# Fitting an antibody to a DUF4240 protein

A tyrosine sits in a loop of this target, a DUF4240 domain-containing protein from Streptosporangiales, offering a binder both a flat ring to lean on and a hydroxyl for hydrogen bonding. The rest of the site mixes hydrophobic patches with acidic side chains.

Target sequence: MSTWPTWDEWLLTLDPERRAAALALRDRFAALGDAEPEAAARSEVMEDVPQLARYLVLRRLWANGMSWTPEKVSQVPAARRLVEGGADPADVTRAMNAAAYDAVFAALYAISYGADPEEEDAALPGWCLLETTPEGELTGRPLGALHEDILTLDPSGRDGADLWA

Starting antibody Fv: VH: QVQLVQSGAEVKKPGASVKVSCKASGYTFTRYYMHWVRQAPGQGLEWMGYIELFKSFIKYNEKFKGKATMTSDTSASTAYMELSSLRSDDTAVYYCARDKSKQPNEMAYWGQGTTVTVSS VL: DIVMTQSPSTLSASVGDRVTITCKASQSVRDFLAWYQQKPGKAPKLLISDAKNLQSGVPSRFSGSGSGTEFTLTISSLQPDDFATYFCQQGYRSPKTFGQGTKLEIK

In silico complex, binder last:
């Protein structure tokens, strides 16, 4: 049994301006297809974390990077040869999505963290991803370790289980 | 040398709040992550979340969202963790811990722990 | 959440013995696996990072192996100082999770 306030109970704890902002944010998450828009909105409001920006990046990576289908796989010459040679198209598709996931993870890991942990040179530069306003102004909020949340946004709802099936 | 010194033990009644502090020394406070981990009596370790001090990004374990609030005071090199609406099952030792190498994958340096006891 | 399962839960051994503790992950954590030692009343101490990397100051009788879903901590010749509880921990995705622990006791 949860002791946490419900969404409606929590909204009543907010002043009217914050309540309106929370509702608008929930509606934006819902319109963009988030499976739990109230939880996402509450997290952004209460934790001051750019959950909407994080969601948009991860959603695009799933839609454009980890979205092999048997139809798309058949357009890749090496994958087509495997299927023509008797490989199960579903297995080829799954392998390609697993490899795509691995590449996305590696890229986000590199972007999220600085120099190789084995390097001792303290003079090396760092980097980070920052949220902007729609007008392109920096808000000052970092997106954080996106690679840790890739699987949470699996469109299948199975938390990445299909990648290794 | 890296050192994390936590605030002293607390005894609280159900419904109260507690704020545990973790004062860091021996390194540049803002370059690293600070994790919080709890250990109930006779139990294993449970990760509560981390704060990325460089950019003030916070990642909570979903289990503790709304219960725990992580903050910091950069000028004092101190991280804080506040627990609200305490219940008897919040009784535990609470540790702060710093990452090894500017990545939040593991916890190389640990505070001594703060015992929080919640009893009526 | 990624569930980390250690075996055995309790291990009795004598000074000089070789012991092995196994940690299984419910899904791949690649090499993002750490091992900790904890003595009663003390904070955990990091022994091994990234499955195999021995931390500075940790005796060479400790070693780690494995990748993906199955990992092993080995102590080649137990010393009196090694009787403690050992935890594995994955750092691959949130939430970070620990195994339930293995208590290593003197026989």
């Amino acid at each position: 049994m949860s002791t946490w306030p419900t969404w409606d109970e929590w909204l009543l704890t907010l002043d009217p301006e914050r309540r309106a902002a929370a509702l608008a944010l929930r509606d934006r998450f819902a319109a963009l297809g988030d499976a739990e828009p109230e939880a996402a909105a509450r997290s952004e409001v209460m934790e001051d974390v750019p959950q909407l920006a994080r969601y948009l990046v991860l959603r695009r990576l799933w839609a454009n990077g980890m979205s092999w289908t048997p139809e798309k796989v058949s357009q890749v010459p090496a994958a087509r040869r495997l299927v023509e040679g008797g490989a199960d198209p579903a297995d080829v598709t799954r392998a390609m999505n697993a490899a795509a996931y691995d590449a996305v993870f590696a890229a986000l890991y590199a972007i999220s963290y600085g120099a190789d942990p084995e390097e001792e040179d303290a003079a090396l530069p760092g980097w980070c991803l920052l949220e902007t306003t729609p007008e392109g102004e920096l808000t000052g909020r970092p997106l954080g370790a996106l690679h840790e949340d890739i699987l949470t946004l699996d469109p299948s709802g199975r938390d990445g289980a299909d990648l290794w099936a | 040398q890296v050192q994390l010194v936590q605030s002293g033990a607390e005894v609280k009644k159900p419904g109260a709040s507690v704020k545990v502090s973790c004062k860091a020394s021996g390194y540049t406070f803002t370059r690293y992550y600070m994790h919080w981990v709890r250990q109930a009596p006779g139990q294993g370790l449970e990760w509560m979340g981390y704060i990325e001090l460089f950019k003030s990004f916070i990642k909570y374990n979903e289990k503790f969202k709304g219960k725990a609030t992580m903050t910091s005071d950069t000028s004092a090199s101190t991280a804080y963790m506040e627990l609200s609406s305490l219940r008897s099952d919040d009784t535990a030792v609470y540790y702060c811990a710093r990452d090894k190498s500017k990545q939040p994958n593991e916890m190389a340096y640990w505070g001594q722990g703060t015992t929080v006891t919640v009893s009526s | 959440d990624i569930v980390m399962t250690q075996s055995p839960s309790t291990l009795s051994a004598s000074v000089g013995d070789r012991v092995t503790i196994t940690c299984k992950a419910s899904q791949s954590v690649r090499d993002f696996l750490a091992w900790y030692q904890q003595k009663p009343g003390k904070a955990p101490k990091l022994l091994i990072s990234d499955a195999k990397n021995l931390q500075s100051g940790v005796p060479s009788r400790f070693s780690g192996s494995g990748s993906g879903t199955e990992f092993t901590l080995t102590i080649s010749s137990l010393q009196p100082d090694d009787f403690a509880t050992y935890f594995c921990q994955q750092g691959y995705r949130s939430p970070k999770t620990f195994g339930q622990g293995t208590k290593l006791e003197i026989k």

Residues are numbered sequentially along each chain, not by an antibody convention. That tyrosine is target Y113, and at the start it touched heavy-chain Y33, Q103 and P104. The light chain covered target Y101 and F105, while heavy-chain F57 lay against target V49 and R54.

Each trial applied script-chosen mutations to the best design so far, called the reference. All structures and binding effects here are predictions, not measurements, and may be mistaken.

## Heavy-chain CDR-H2 and the light-chain loops

Summary for heavy-chain F57->R: a predicted setback. The phenylalanine had rested on target V49, R54, L143 and G144, and the variant could not be placed reliably. Swapping a hydrophobic ring for a positive charge beside target R54 was plausibly a poor match.

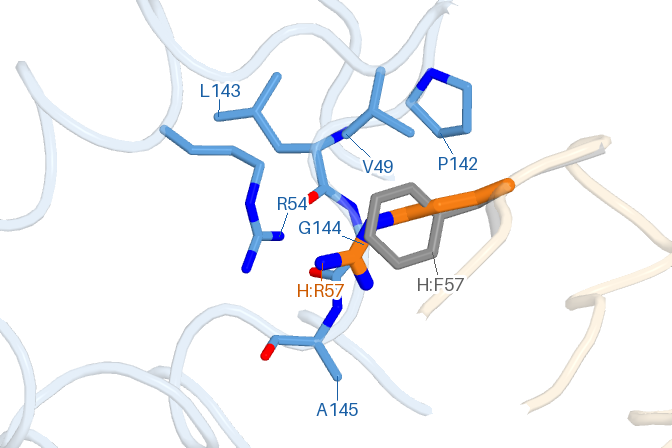
Heavy-chain F57->R is overlaid on the reference pose, with the old side chain gray, the new one orange, and target residues including V49, R54 and G144 blue. Here and below, any dashes link polar atoms that lie close in one sampled model; the text follows the consensus of the predictions, so the two can differ.

Let's talk about heavy-chain F57->E + heavy-chain Q103->M + light-chain Y92->M. Together they hurt predicted binding and left the pose uncertain. Besides the F57 ring, they removed a glutamine that hydrogen-bonded to target Y109 and a tyrosine that met target Y101 and F105. Any of these losses could have mattered.

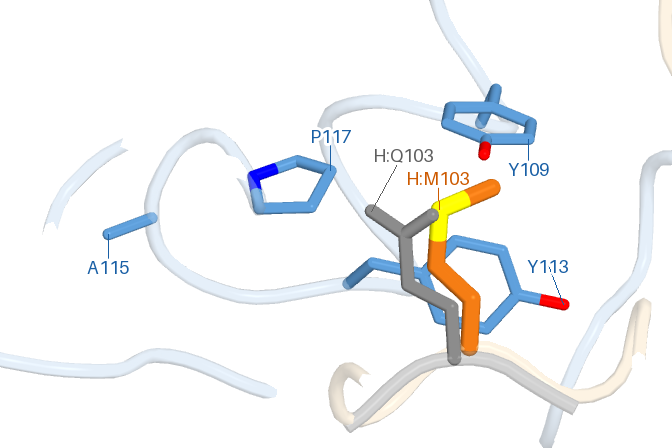
Heavy-chain Q103->M is overlaid near target Y109, Y113 and P117.

The variant with heavy-chain R31->V + heavy-chain Y50->K + light-chain R30->F underperformed the reference in modelled binding. The two heavy-chain residues had only grazed the target, whereas light-chain R30 had formed a salt bridge with target D102 and leaned on F105. That bridge was one suspect, but no dependable structure emerged to check.

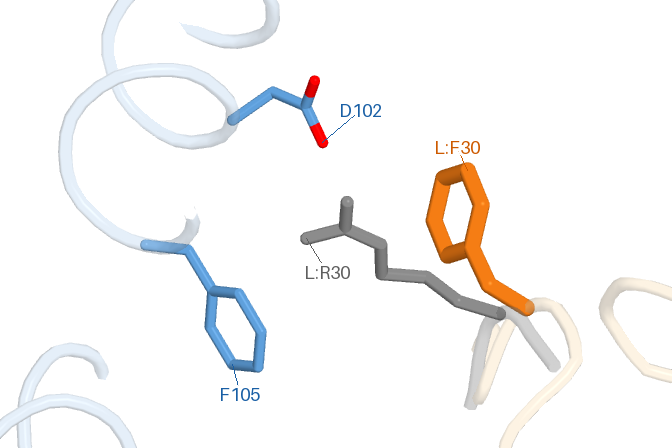
Light-chain R30->F is overlaid beside target D102 and F105.

The computed outcome for heavy-chain R31->F + heavy-chain K59->H + light-chain S94->Y, compared with the reference, was a loss. The lysine had paired with target D149, and the serine had hydrogen-bonded to target E148. The new arrangement was unresolved, though a mostly neutral histidine and a bulky tyrosine might have suited those acids less well.

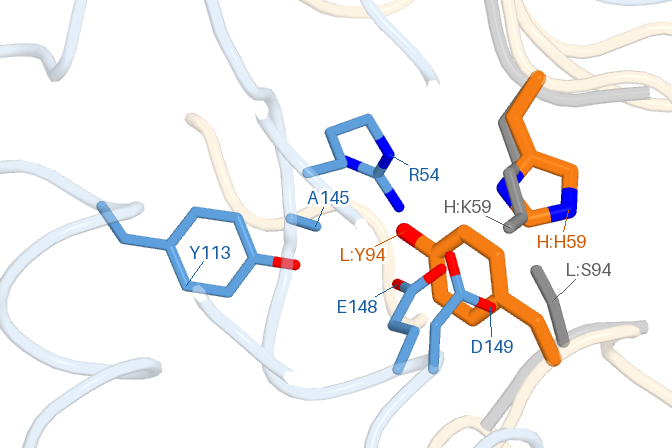
Heavy-chain K59->H and light-chain S94->Y are overlaid near target R54, E148 and D149.

## The heavy-chain loops around target Y113 and P117

Summary for heavy-chain R31->K: a predicted improvement, which became the reference. The arginine had brushed target A122, and the lysine kept its charge without making any lasting contact. Elsewhere, heavy-chain F57 picked up target A145, while light-chain S94 lost its hydrogen bond to target E148. These contacts did not clearly explain the gain.

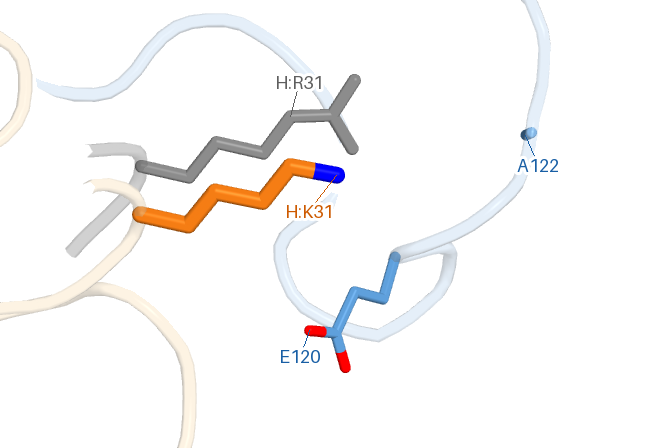
Heavy-chain R31->K is shown with target E120 and A122.

Let's talk about heavy-chain Q103->P. It left predicted binding about the same and was not kept. Proline still lay against target Y109 and Y113 but gave up the hydrogen bond to Y109 and the contact with P117. Heavy-chain K55 also left target C128. Perhaps in compensation, heavy-chain K31 and Y32 reached target P117, and Y32 hydrogen-bonded to target E118.

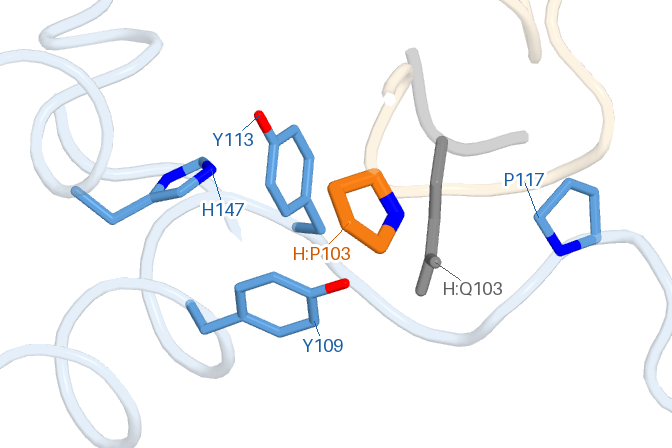
Heavy-chain Q103->P is shown with target Y109, Y113 and P117.

The heavy-chain P104->L variant's predicted binding fell short of the reference. Leucine touched target Y113 as proline had, and heavy-chain Q103 gained a backbone hydrogen bond to that tyrosine. However, heavy-chain K55 and F57 lost target C128 and A145, respectively. The rigid proline may have supported a loop shape that seated the wider interface.

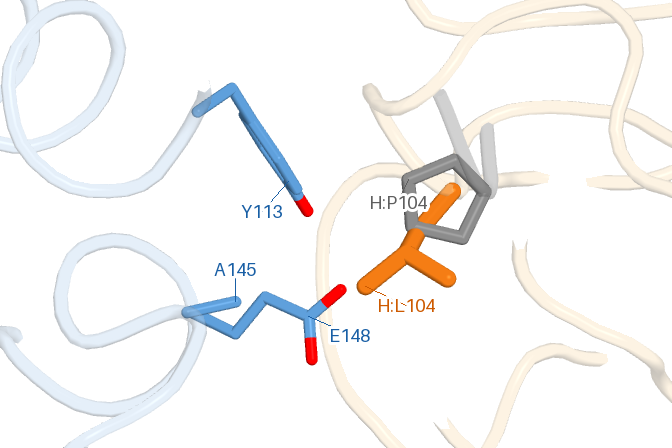
Heavy-chain P104->L is shown with target Y113, A145 and E148.

## Across CDR-H2, CDR-H3 and CDR-L3

Against the reference, the modelled outcome for heavy-chain F57->Y + light-chain Y92->F + light-chain K96->Y was a loss. Heavy-chain Y57 hydrogen-bonded to target R54 but lost P142 and A145. Light-chain F92 kept its packing without the hydrogen bond to target Y101, and light-chain Y96 replaced a salt bridge to target E148 with a hydrogen bond and packing. Heavy-chain K65 also lost a hydrogen bond to target S43. No single mutation could be blamed.

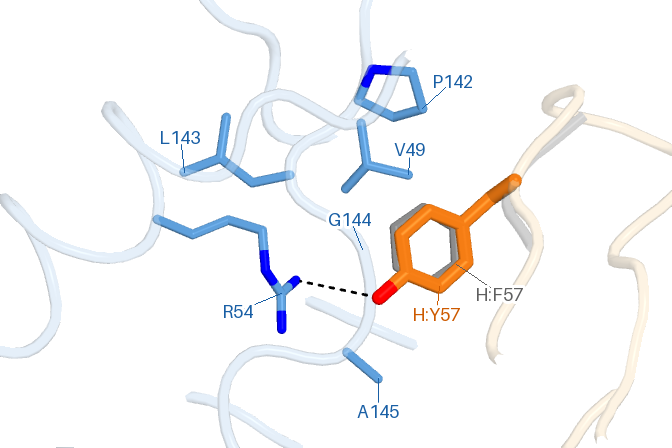
Heavy-chain F57->Y is shown with target V49, R54, P142 and A145.

Summary for heavy-chain S101->G + heavy-chain Q103->P + light-chain K96->Y: a computed improvement, and all three were carried forward. Glycine skimmed target D116 and E118, where serine had skimmed P117. Proline again lay on target Y109 and Y113, and the new tyrosine again engaged target E148. Heavy-chain Y32 gained target P117 and E118, while heavy-chain N105 lost its hydrogen bond to target Y109. Since the proline alone had been neutral, the gain probably needed at least one of its companions.

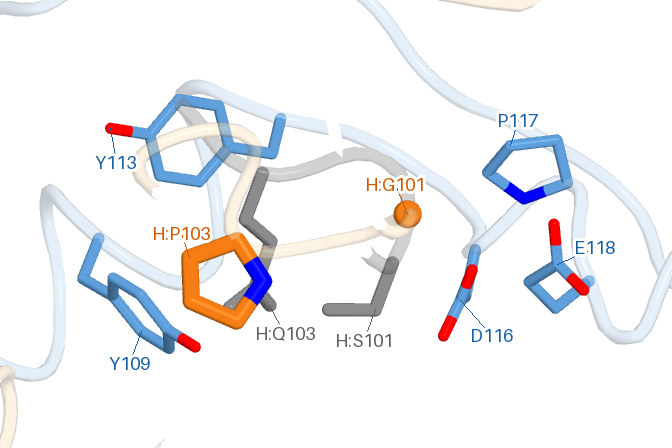
Heavy-chain S101->G and Q103->P are shown with target Y109, Y113, D116 and E118.

Let's talk about heavy-chain K31->R + F57->Y + P103->T. This set hurt predicted binding badly, and no trustworthy pose remained. It altered three footholds at once: the lysine on target P117, the phenylalanine on the patch around target V49, and the proline on target Y109 and Y113. Their separate costs were unknown.

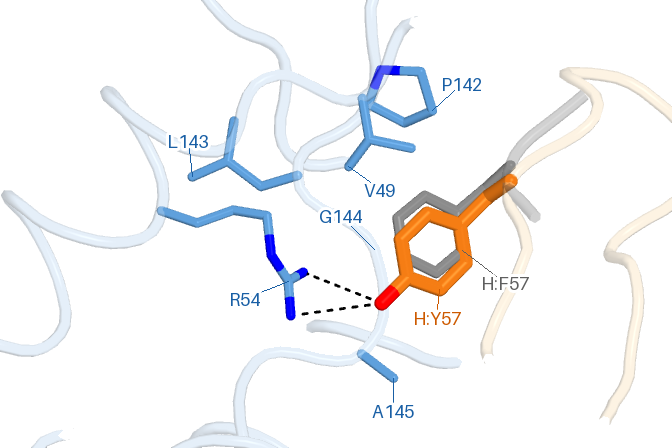
Heavy-chain F57->Y is shown among target V49, R54, P142 and G144.

## The surface from target C128 to D149

The heavy-chain K55->F + I58->L + N105->H variant outperformed the reference in predicted binding and replaced it. Lysine had touched only target P142, whereas phenylalanine spread across C128, L130 and P142. Leucine settled against target E47, where isoleucine had grazed V49. Histidine lightly met target Y109, where asparagine had no stable contact. Covering a hydrophobic patch with a ring was an appealing explanation, although this trial did not isolate it.

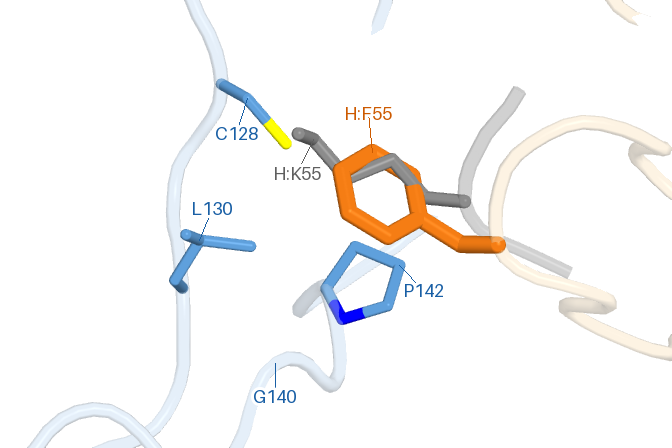
Heavy-chain K55->F is shown with target C128, L130 and P142.

The predicted outcome for heavy-chain K59->R, next to this new reference, was a loss. Lysine had bridged to target D149 while sitting near the positive target R54. Arginine kept both relationships and added a salt bridge to target E148. The contacts did not explain the decline, a reminder that an extra salt bridge need not help.

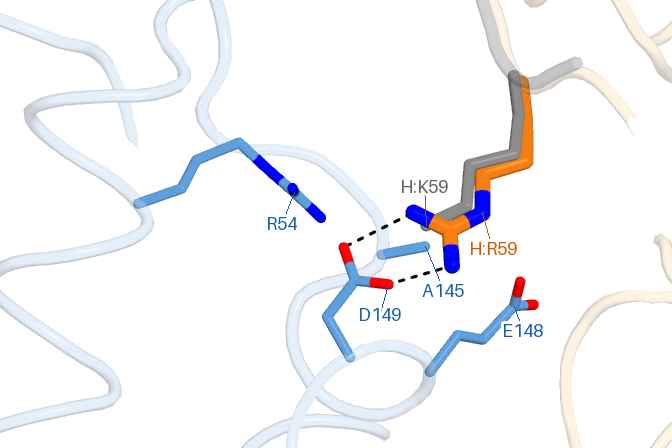
Heavy-chain K59->R is shown with target R54, E148 and D149.

## The target's aromatic face

Summary for heavy-chain F57->L + light-chain F32->R + light-chain Y92->R: a large predicted setback. The two light-chain rings had together covered target Y101, F105 and Y109, and the heavy-chain ring had spanned target V49, R54, P142 and G144. The variant found no convincing placement. Charged arginines and a smaller leucine probably made poor substitutes for that aromatic packing.

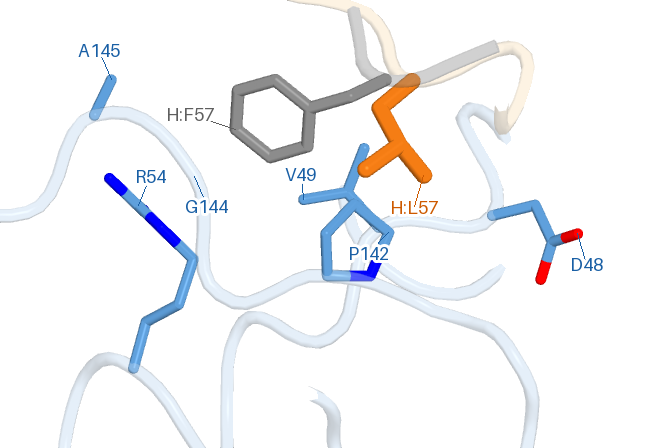
Heavy-chain F57->L is overlaid near target V49, R54 and P142.

Let's talk about heavy-chain Y33->L + K102->I + P104->Y. Modelled binding suffered greatly. The new leucine packed against target Y113, the new tyrosine added Y109 to proline's contact with Y113, and heavy-chain Y50 gained hydrogen bonds. But isoleucine kept only packing with target D116, losing lysine's contact with Y113 and its backbone-mediated hydrogen bonds to A115 and D116. Heavy-chain F55, L58 and P103 also lost target L130, E47 and Y109, respectively. The losses apparently outweighed the additions.

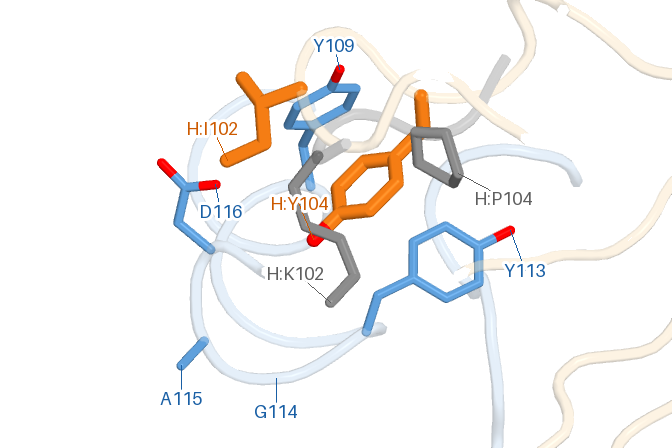
Heavy-chain K102->I and P104->Y are shown near target Y109, Y113, A115 and D116, with the old binder laid onto the new pose.

The variant with heavy-chain F55->A + heavy-chain P103->Q + light-chain F32->L fell far below the reference in predicted binding. Alanine kept target P142 but lost C128 and L130, and glutamine only brushed target Y109, where proline had covered Y109 and Y113. Leucine retained the old ring's partners, target F105 and Y109. Heavy-chain Y33 replaced heavy-chain K102 on target Y113, and heavy-chain H105 closed on target Y109. Lost hydrophobic packing was a likely contributor.

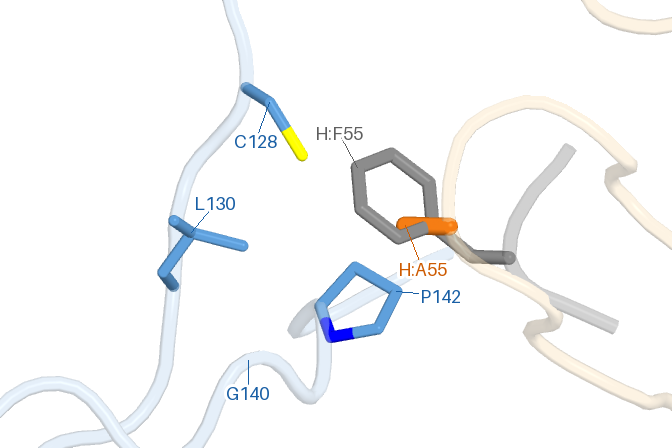
Heavy-chain F55->A is shown with target C128, L130 and P142.

## The whole interface

The best design carried heavy-chain R31->K + K55->F + I58->L + S101->G + Q103->P + N105->H, together with light-chain K96->Y. Its predicted binding was far better than the start's, with moderate confidence in the modelled interface.

Final sequence: VH: QVQLVQSGAEVKKPGASVKVSCKASGYTFTKYYMHWVRQAPGQGLEWMGYIELFFSFLKYNEKFKGKATMTSDTSASTAYMELSSLRSDDTAVYYCARDKGKPPHEMAYWGQGTTVTVSS VL: DIVMTQSPSTLSASVGDRVTITCKASQSVRDFLAWYQQKPGKAPKLLISDAKNLQSGVPSRFSGSGSGTEFTLTISSLQPDDFATYFCQQGYRSPYTFGQGTKLEIK

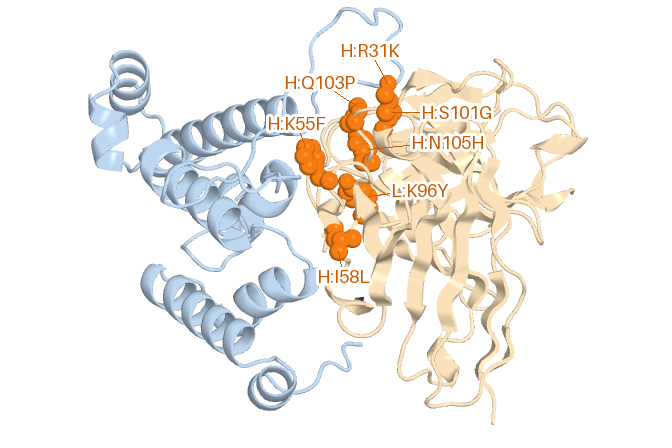
The final complex is shown with the target pale blue, the binder pale orange, and side chains that differ from the start as orange spheres.

The predictions favor aromatic rings on this target's hydrophobic surfaces: heavy-chain F55 over target C128, L130 and P142, heavy-chain F57 by target V49 and R54, and light-chain F32 and Y92 along target Y101, F105 and Y109. Around target Y113, they favor a compact proline at heavy-chain 104, accept proline or glutamine at 103, and retain heavy-chain K102 reaching target A115 and D116.

For the target's acids, the favored design supplies charged or hydrogen-bonding partners: heavy-chain K59 for D149, heavy-chain K65 for E47, heavy-chain Y32 and R98 for E118, light-chain Y96 for E148, and light-chain R93 for D159. Several of these were never varied, and others changed only in combination.

The clearest predicted warnings come from single mutations: prefer lysine to arginine at heavy-chain 31 and 59, and avoid arginine at heavy-chain 57 and leucine at 104. The combined trials also caution against shrinking the contact rings, replacing them with charges, or trading established packing for extra polar contacts.